# Mutating a minibinder against a DUF3450 protein

The target is a DUF3450 domain-containing protein from Prevotellaceae bacteria, and the sequence shown may be just one domain of it. The binding site spans strands and loops, with nonpolar side chains lying among charged ones.

Target sequence: MKKLLVVVCTLMLSASAMAQQTIESQITELKQKIEAQQQQLNGLSQRVSEVEQLNVNLRKAMDFGKAITTMQGSNGITYKLISLKGNKAEKSITAIFQMSTTSEMVDMIVSGYEASYVDLYGERQKTEHLTVGNDVMVRVFKDTPTNGRIIFNDVDIDKVKEIKLLRFDVLNGENKESVMFKDLKVEW

The starting binder, 89 residues long: GKVPMSEEERRRLVRLFRGLNREVQELREEEGLEDEDIVKFDFGNPAVYADKDGNLLVFKDPDPALRQPGDTVYYYAAKEDTVEQYKYQ

Predicted complex (target, then binder):
């Protein structure tokens, strides 16, 4: 009788101590999870801030920021030069342009044929690397400006700090017009 | 195959491709190519094949190897002043 009671009490006390130790272990684990979640939240918050800043920078560069220069076209089209940047490592110049319209929609063909710049020495350099959209033609809608890109390769940074003229041709509806941006500085 | 177009879309595209044909004919003269049966002009987007009668076959990609099934292709017939849309095969 007394030996069985002592054994039973010892087993119950041991079970209670194990239950308390399990609860303390669970609390410690929860604290560790809370700290890990806080670190993830801090990391995510920083990534969101970085993406928001990138978004602001992209908007300034593409549509809702300043244009370097503009040209008015027919059918309510406005042509804007957004950026003209050189890449020293690739020996290239990239122009980003934008088309917007006051019309509901304008069908256009933007031509890379004879897309070119004229340097300060009067020499013309052509490119075939004009990209706008991914189709035969471009539709420019009233509230959705359309961007295009022109790349000139094999450019000597020491010779091309400024350009006199950047030109490409478009068909704006039935009519051809030349888009001309004059007296430009290249950002190297 | 041939892709149907609304009448409004067809009228806009006819004007656009009529303008393109005018440019192509000027380029044929400038480059001394009036006697060539078919001449290719690469505008980046698009590539244009033109015959002596002013008919145009217009592709998205200038490189035939990059053309994909389902790409839009246009045919402009200068005499009829019409445009038709097709899917590349």
């Amino acid at each position: 009788m007394k030996k069985l009671l002592v054994v039973v009490c010892t087993l119950m006390l041991s079970a209670s101590a194990m239950a308390q130790q399990t609860i303390e272990s669970q609390i410690t684990e929860l604290k560790q999870k809370i700290e890990a979640q806080q670190q993830q939240l801090n990391g995510l918050s920083q990534r969101v801030s970085e993406v928001e800043q990138l978004n602001v920078n992209l908007r300034k560069a593409m549509d809702f920021g300043k244009a370097i220069t503009t040209m008015q076209g027919s059918n309510g089209i406005t042509y804007k030069l957004i950026s003209l940047k050189g890449n020293k490592a690739e020996k290239s110049i990239t122009a980003i342009f934008q088309m917007s319209t006051t019309s509901e929609m304008v069908d256009m063909i933007v031509s890379g044929y004879e897309a070119s710049y004229v340097d300060l020495y009067g020499e013309r350099q052509k490119t075939e690397h004009l990209t706008v959209g991914n189709d035969v033609m471009v539709r420019v809608f009233k509230d959705t400006p359309t961007n295009g890109r022109i790349i000139f390769n094999d450019v000597d940074i020491d010779k091309v700090k400024e350009i006199k003229l950047l030109r490409f041709d478009v068909l704006n509806g039935e009519n051809k017009e030349s888009v001309m941006f004059k007296d430009l500085k290249v950002e190297w | 195959g041939k892709v149907p177009m609304s009448e409004e879309e067809r009228r806009r595209l006819v004007r656009l491709f009529r303008g393109l044909n005018r440019e192509v004919q000027e380029l044929r003269e400038e480059e001394g190519l009036e006697d060539e049966d078919i001449v290719k002009f690469d505008f980046g987007n698009p590539a244009v094949y033109a015959d002596k009668d002013g008919n145009l076959l217009v592709f998205k990609d200038p490189d035939p190897a990059l053309r994909q099934p389902g790409d839009t292709v246009y045919y402009y017939a200068a005499k009829e002043d019409t445009v038709e849309q097709y899917k590349y095969q």

All structures and outcomes here reflect a model's predictions, and none is a laboratory measurement. Residues numbered above 100 belong to the target, and all others to the binder.

Initially, the binder's first helix lays Leu13, Leu16, Phe17 and Leu20 across a patch that includes target Ile109, Val136, Met137 and Leu171, with salt bridges on either side. The binder's strands and a loop reach target Tyr113 and the loop around Asp135. Each variant is built on the best design so far and compared with it.

## F17Q/L20H/R22Y

This variant is expected to be a much weaker binder, and it has no reliable placement on the target. In the starting helix, Phe17 meets Val136, Leu20 meets Ile109 and Leu171, and Arg22 pairs with Glu174. Putting polar groups on a nonpolar patch while removing a salt bridge could explain the loss. The starting design stays.

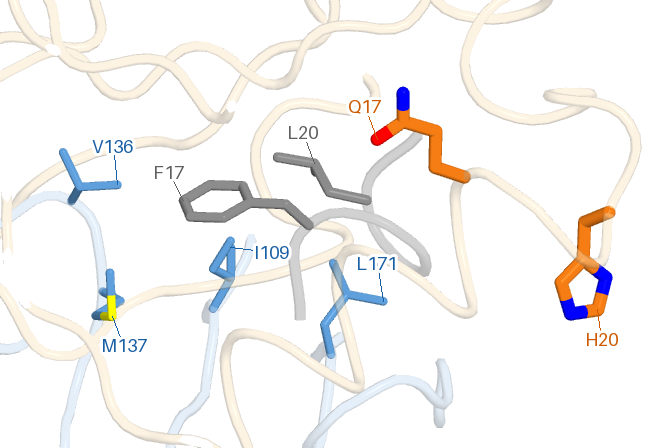
L20H and F17Q laid onto the earlier pose near Ile109, Val136 and Leu171, with old side chains gray, new ones orange and target residues blue. The close-ups each come from a single predicted structure, whose polar contacts are dashed; a bond that most other predictions lack is treated as absent in the text.

## P46L/K60P

Computed binding goes down sharply, and the pair is dropped. Both positions lie in strands, Pro46 against Ile109 and Val136, and Lys60 against Asn134 and Asp135. Exchanging prolines alters backbone freedom, but with no dependable model of the complex, the cause stays open.

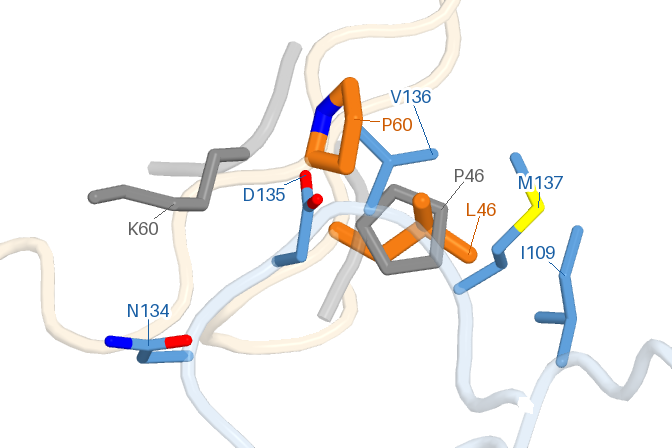
K60P and P46L on the earlier pose, with target Ile109, Asn134, Asp135 and Val136.

## L16S/F17I

These helix mutations are predicted to be strongly deleterious, leaving the binding position uncertain. Leu16 normally nestles among Asp107, Met108, Ile109, Met137 and Gly173. A small, polar serine probably cannot fill that space, though the loss of Phe17's ring beside Val136 may also matter. Neither is kept.

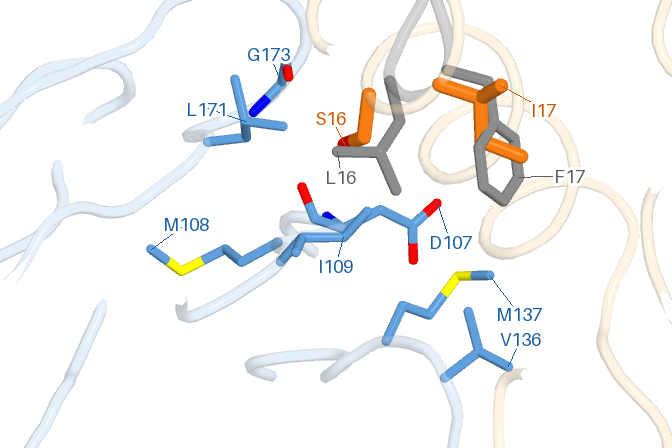
L16S and F17I overlaid on the earlier pose near target Met108, Ile109, Val136 and Met137.

## L13I/R15Y

The variant ranks far lower and is discarded. In the starting helix, Leu13 rests on Met137, while Arg15 only grazes Gly173 and Glu174. These modest contacts do not explain why the model can no longer place the binder with confidence.

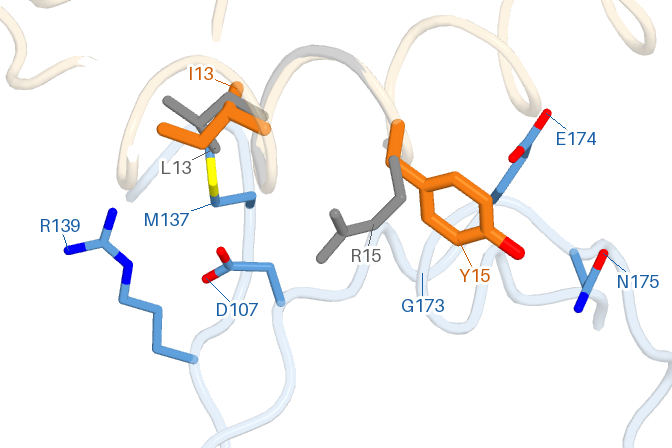
L13I and R15Y on the earlier pose, near target Met137, Gly173 and Glu174.

## F17M/L27I

This combination is computed to be highly unfavorable, so the starting design remains. Phe17 and Leu27 originally touch Val136 and Tyr113, respectively. Both replacements are still hydrophobic, yet no convincing complex emerges, and the old contacts offer no clear reason.

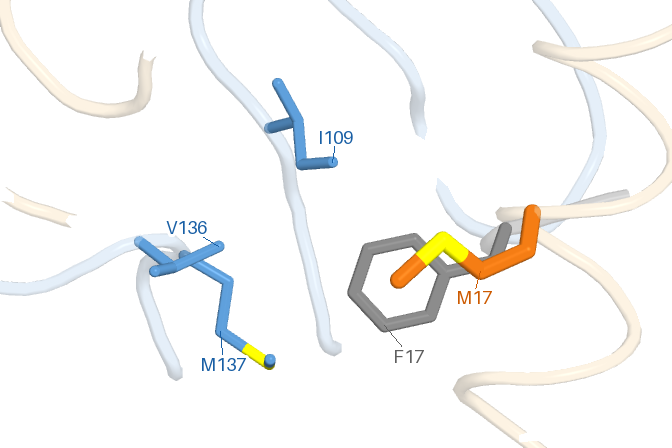
F17M laid onto the earlier pose beside target Ile109, Val136 and Met137.

## L16M/E23K

Computed binding goes down, and the mutations are set aside. Met16 keeps the leucine's neighbors. Further along the helix, Lys23 gains salt bridges to Glu114 and Asp169, but faces Lys176, the glutamate's former partner, with a like charge. The binder shifts, Phe17 leaves Val136, and Glu30 approaches Glu114. The new repulsions may outweigh the new attractions.

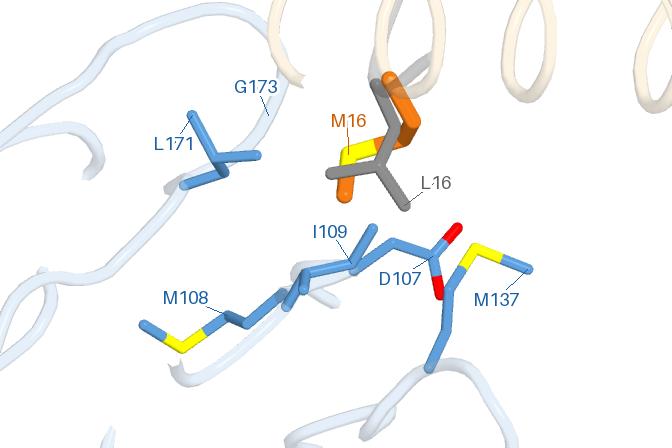
L16M among target Asp107, Met108, Ile109, Met137 and Gly173.

## R15K/N45F

This variant is expected to be a stronger binder and becomes the best design so far. Lys15, like the arginine, only brushes Gly173 and Glu174. In the binder's loop, Phe45 trades a hydrogen bond to the Asp135 backbone for contact along Gly133, Asn134 and Asp135.

The ring's broader surface may supply the gain, though it is not tested alone. The binder also shifts, taking Phe17 off Val136 and bringing Glu23 near the like-charged Asp169.

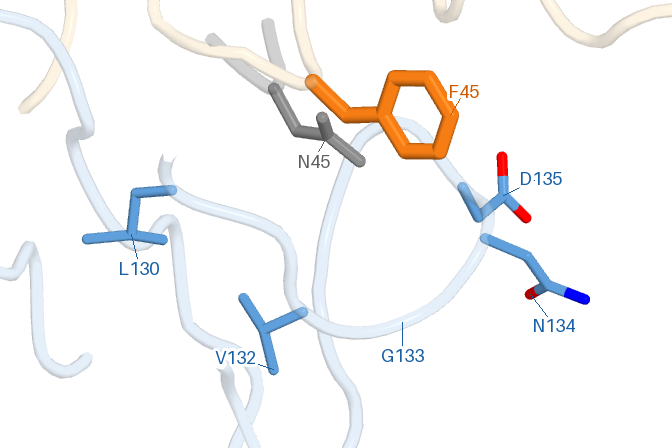
N45F beside target Gly133, Asn134 and Asp135.

## L13I/L27I/Y88L

The trio ranks lower and is not retained. In the helix, Ile13 still meets Met137 and Ile27 still meets Tyr113, while strand position 88 has no steady target contact with either side chain. Elsewhere, Arg22 gains contacts with Glu174 and Asn175, but Phe17 loses Met137 and Leu20 loses Ile109. The cost may lie in this looser nonpolar fit.

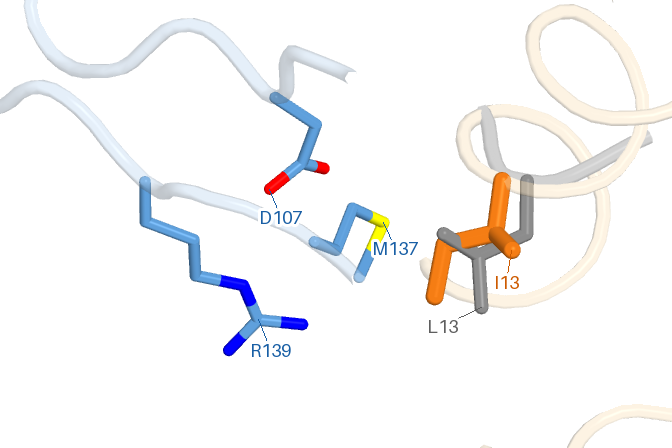
L13I with target Asp107, Met137 and Arg139.

## K15N/K60Y/Y74F

Together these are predicted to be severely deleterious, and the best design so far is unchanged. Lys15 is peripheral, but the strand residues Lys60 and Tyr74 cover the target from Asn134 to Met137. Removing a charge and a hydroxyl there might disturb the fit, although no trustworthy structure is available to show it.

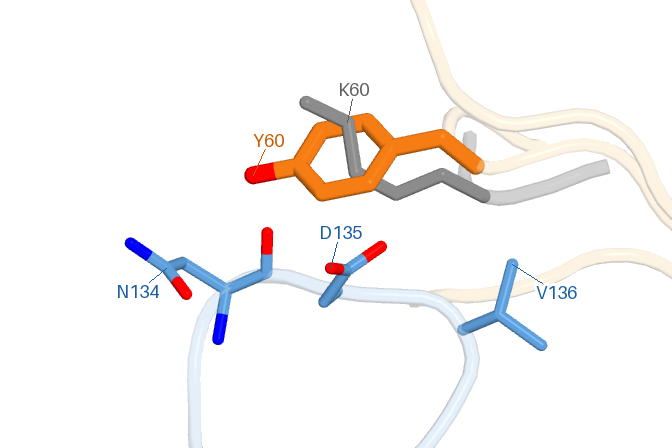
K60Y on the earlier pose, next to target Asn134, Asp135 and Val136.

## L20K/E23Y/D42F

Computed binding falls steeply, and all three are rejected. Lys20 still lies against Ile109 and Leu171, placing a charge on a surface that presumably prefers leucine. Tyr23 touches Lys176 without the former salt bridge, and strand residue 42 only skims Tyr113 before and after. The Arg12 salt bridge to Asp107, Phe17's contact with Met137 and Phe43's backbone hydrogen bond to Gly112 also disappear.

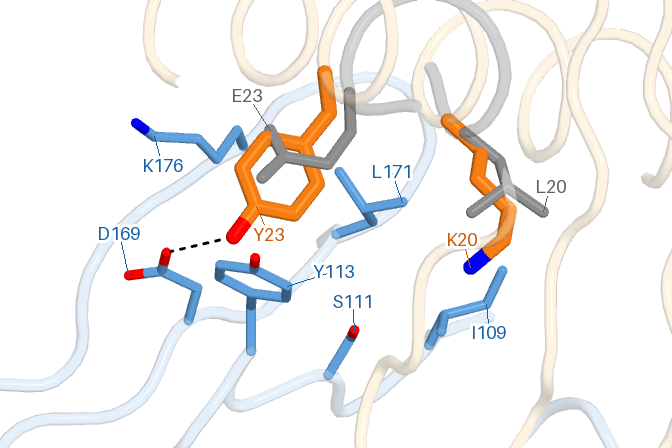
E23Y and L20K near target Ile109, Asp169, Leu171 and Lys176.

## F41I/F45W/T72Y

A much weaker binder is expected from these mutations, so they go no further. Strand residue Ile41 loses the phenylalanine's contact with Tyr113, and Glu31's hydrogen bond to that tyrosine goes too. Trp45 meets Thr131 instead of Gly133 through Asp135, perhaps because the larger ring fits poorly. Loop residue Tyr72 makes only glancing contact with Asp135 and Val136, apparently too little to compensate.

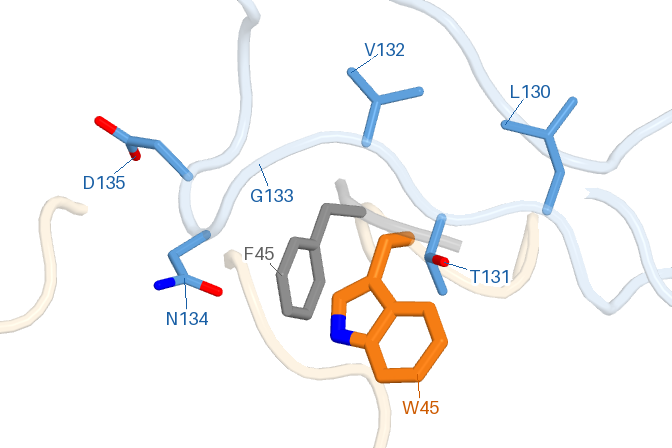
F45W with target Thr131, Gly133, Asn134 and Asp135.

## R12H/R22E/L27I

This set is computed to be very unfavorable, with no well-defined complex, and is dropped. Arg12 and Arg22 normally form salt bridges from the helix to Asp107 and Glu174. Histidine is shorter and mostly uncharged, and glutamate would repel Glu174. These changes seem likelier causes than the conservative swap beside Tyr113.

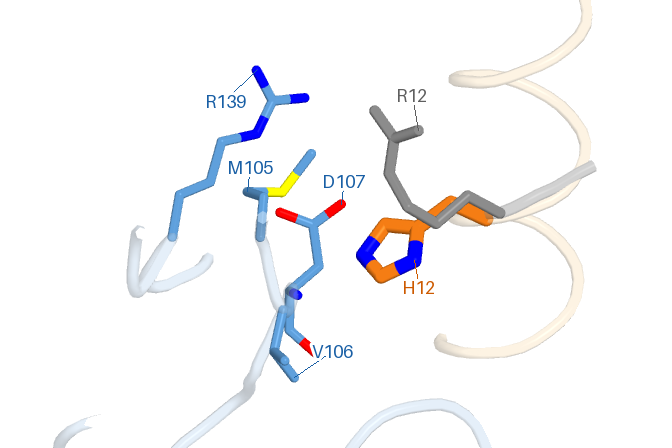
R12H overlaid on the earlier pose near target Met105, Asp107 and Arg139.

## R18M/Y74F

The pair ranks far lower, and the R15K/N45F design stays ahead. Methionine cannot reproduce Arg18's salt bridge from the helix to Glu174, and Phe74 lacks the hydroxyl of the tyrosine beside Val136 and Met137. The binder's placement becomes uncertain. Y74F has now appeared in two such variants, which makes it suspect without isolating its effect.

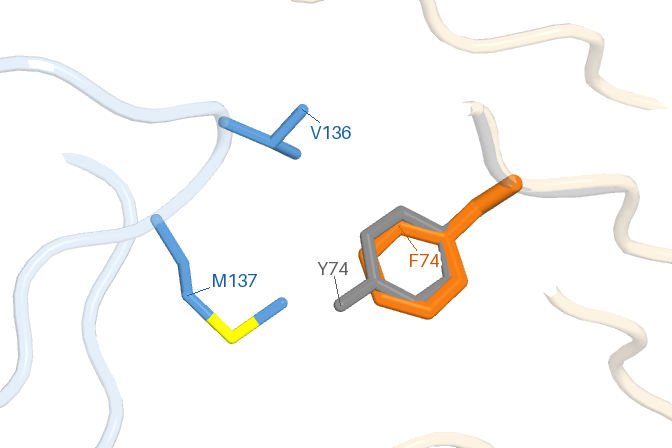
Y74F on the earlier pose beside target Val136 and Met137.

## E23W/K60P

Computed binding goes up, and both mutations are carried forward. Trp23 gives up the salt bridge to Lys176, but removes the like-charge pairing with Asp169 and spreads across Ser111, Asp169, Val170, Leu171 and Lys176. Pro60 touches Asp135 and Val136, where lysine touched Asn134 and Asp135, and Phe17 regains Val136.

The broad indole ring plausibly extends the helix's nonpolar footprint. K60P also appeared in a much lower-ranked variant, so its effect must be read in context.

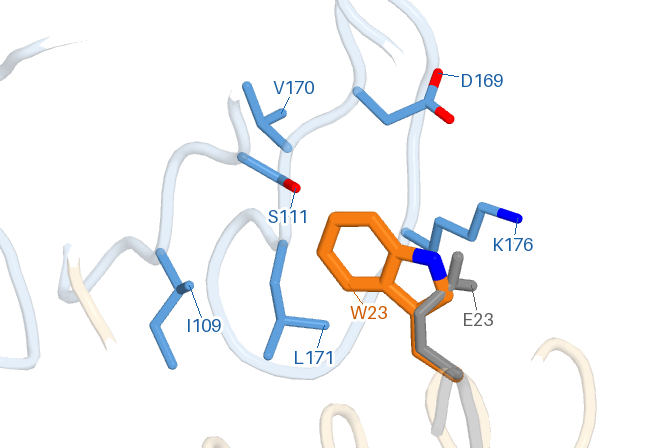
E23W against target Ser111, Asp169, Val170, Leu171 and Lys176.

## L27I/F45N/P46F

These mutations are predicted to be beneficial, giving a new best design so far. Ile27 keeps the contact with Tyr113. The restored Asn45 leaves the phenylalanine's site, touches Leu130 and hydrogen-bonds to the backbone of Val110 and Gly112, different partners from those it had at the start. Phe46 retains proline's contacts with Ile109 and Val136 and adds Ser111, while Phe17 moves over to Ile109.

Positions 45 and 46 may work together, with the ring covering nonpolar surface and the amide satisfying backbone groups. Their separate contributions are unknown.

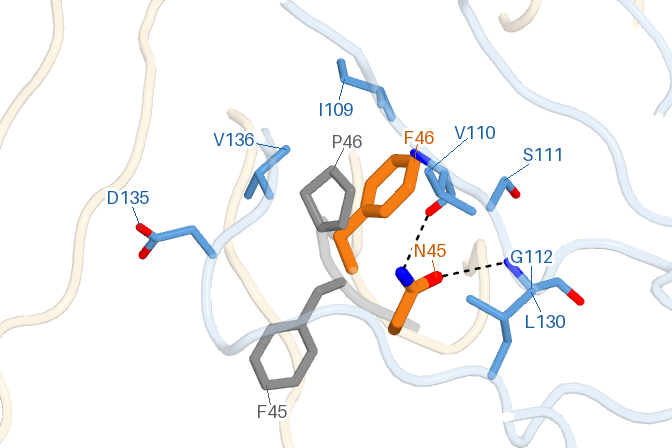
F45N and P46F near target Ile109, Val110, Ser111, Gly112, Leu130 and Val136.

## F17M/A50L

The change is predicted to be neutral and is not adopted. Met17 has only a light touch on Ile109, where phenylalanine sat firmly, and strand position 50 stays clear of the target. Arg18 recovers a salt bridge to Glu174 while Glu26 loses one to Lys176. In this background, the ring at position 17 appears dispensable.

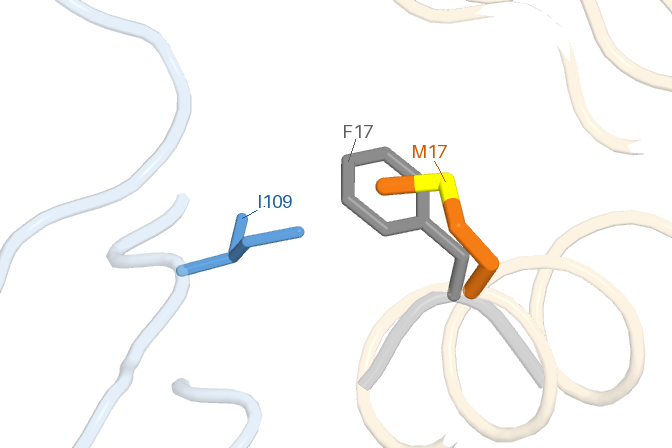
F17M next to target Ile109.

## E9R/F46T/Y74S

This variant is expected to bind far more weakly and is discarded. In the helix, Arg9 loses the glutamate's salt bridge to Arg139 and has no steady contact. On the strands, Thr46 keeps Val136 but loses Ile109 and Ser111, and Ser74 no longer reaches Asp135. Shrinking both aromatic residues probably leaves the interface underfilled, and the charge reversal may add to the cost.

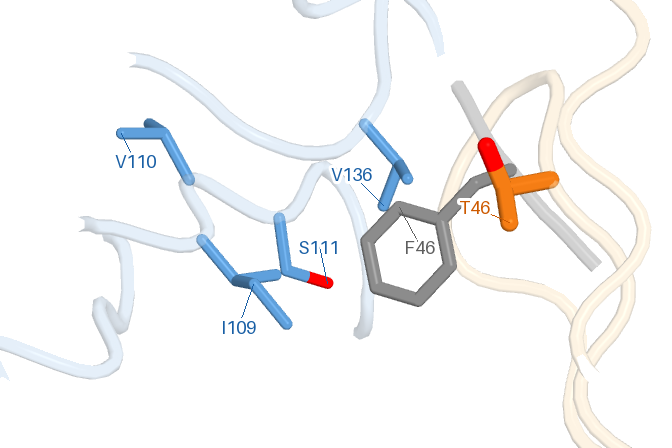
F46T with target Ile109, Ser111 and Val136.

## E9A/P60K

Computed binding is about the same, so the best design so far stands. Ala9 gives up the Arg139 salt bridge. Lys60 trades proline's contacts with Asp135 and Val136 for contact with Asn134 and a hydrogen bond to its backbone, while Arg18 pairs with Glu174 and Tyr74 hydrogen-bonds to Asp135. Neither Glu9 nor Pro60 seems essential, although opposing effects could be canceling.

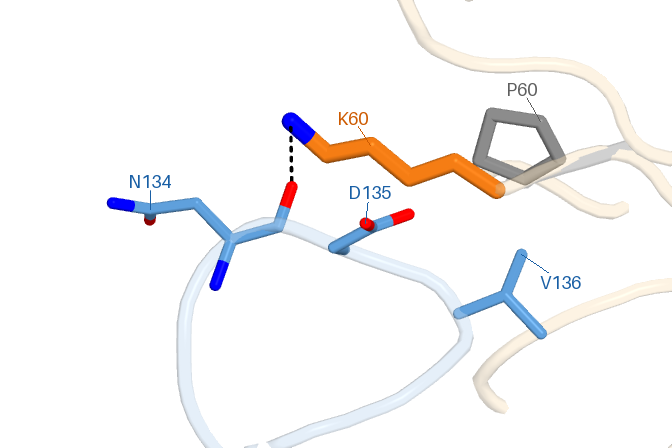
P60K near target Asn134, Asp135 and Val136, with the old binder laid onto the new pose.

## The resulting design

The best design overall carries R15K/E23W/L27I/P46F/K60P, with position 45 back at asparagine. It is predicted to bind much more strongly than the starting design, through a confidently modelled interface.

Its sequence: GKVPMSEEERRRLVKLFRGLNRWVQEIREEEGLEDEDIVKFDFGNFAVYADKDGNLLVFPDPDPALRQPGDTVYYYAAKEDTVEQYKYQ

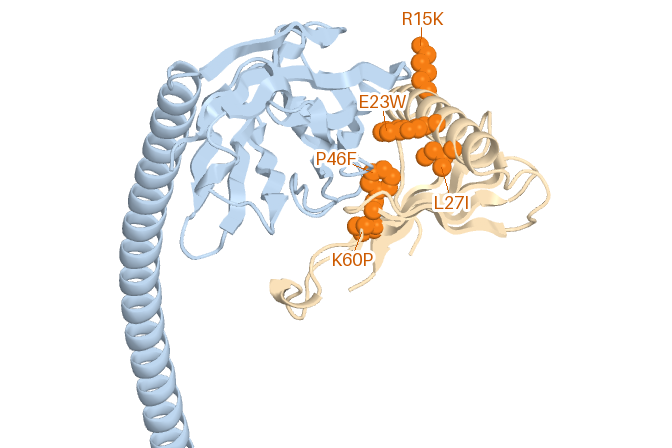
The whole final complex, with the target pale blue, the binder pale orange and side chains that differ from the start as orange spheres.

## What this target wants from a binder

The predictions favor a nonpolar helix face over target Ile109, Met137 and Leu171, carried by Leu13, Leu16 and Leu20 and extended toward Lys176 by tryptophan at position 23. They also favor phenylalanine at 46 over Ile109 and Val136, paired with asparagine at 45 for backbone hydrogen bonds. Ile27 and Phe43 meet target Tyr113, with Phe43 adding backbone hydrogen bonds of its own.

Around this core, the favored designs keep Arg12 by Asp107, Arg18 and Arg22 by Glu174, and Tyr74 by the Asp135 loop. Positions 9, 17 and 60 show some tolerance in the final background.

The predictions disfavor polar or charged residues at 16 and 20, small side chains at 46 and 74, and like charges facing Glu174 or Lys176. Because every variant combines mutations, these preferences are inferences, and a mutation that accompanies a loss in one setting can belong to a gain in another.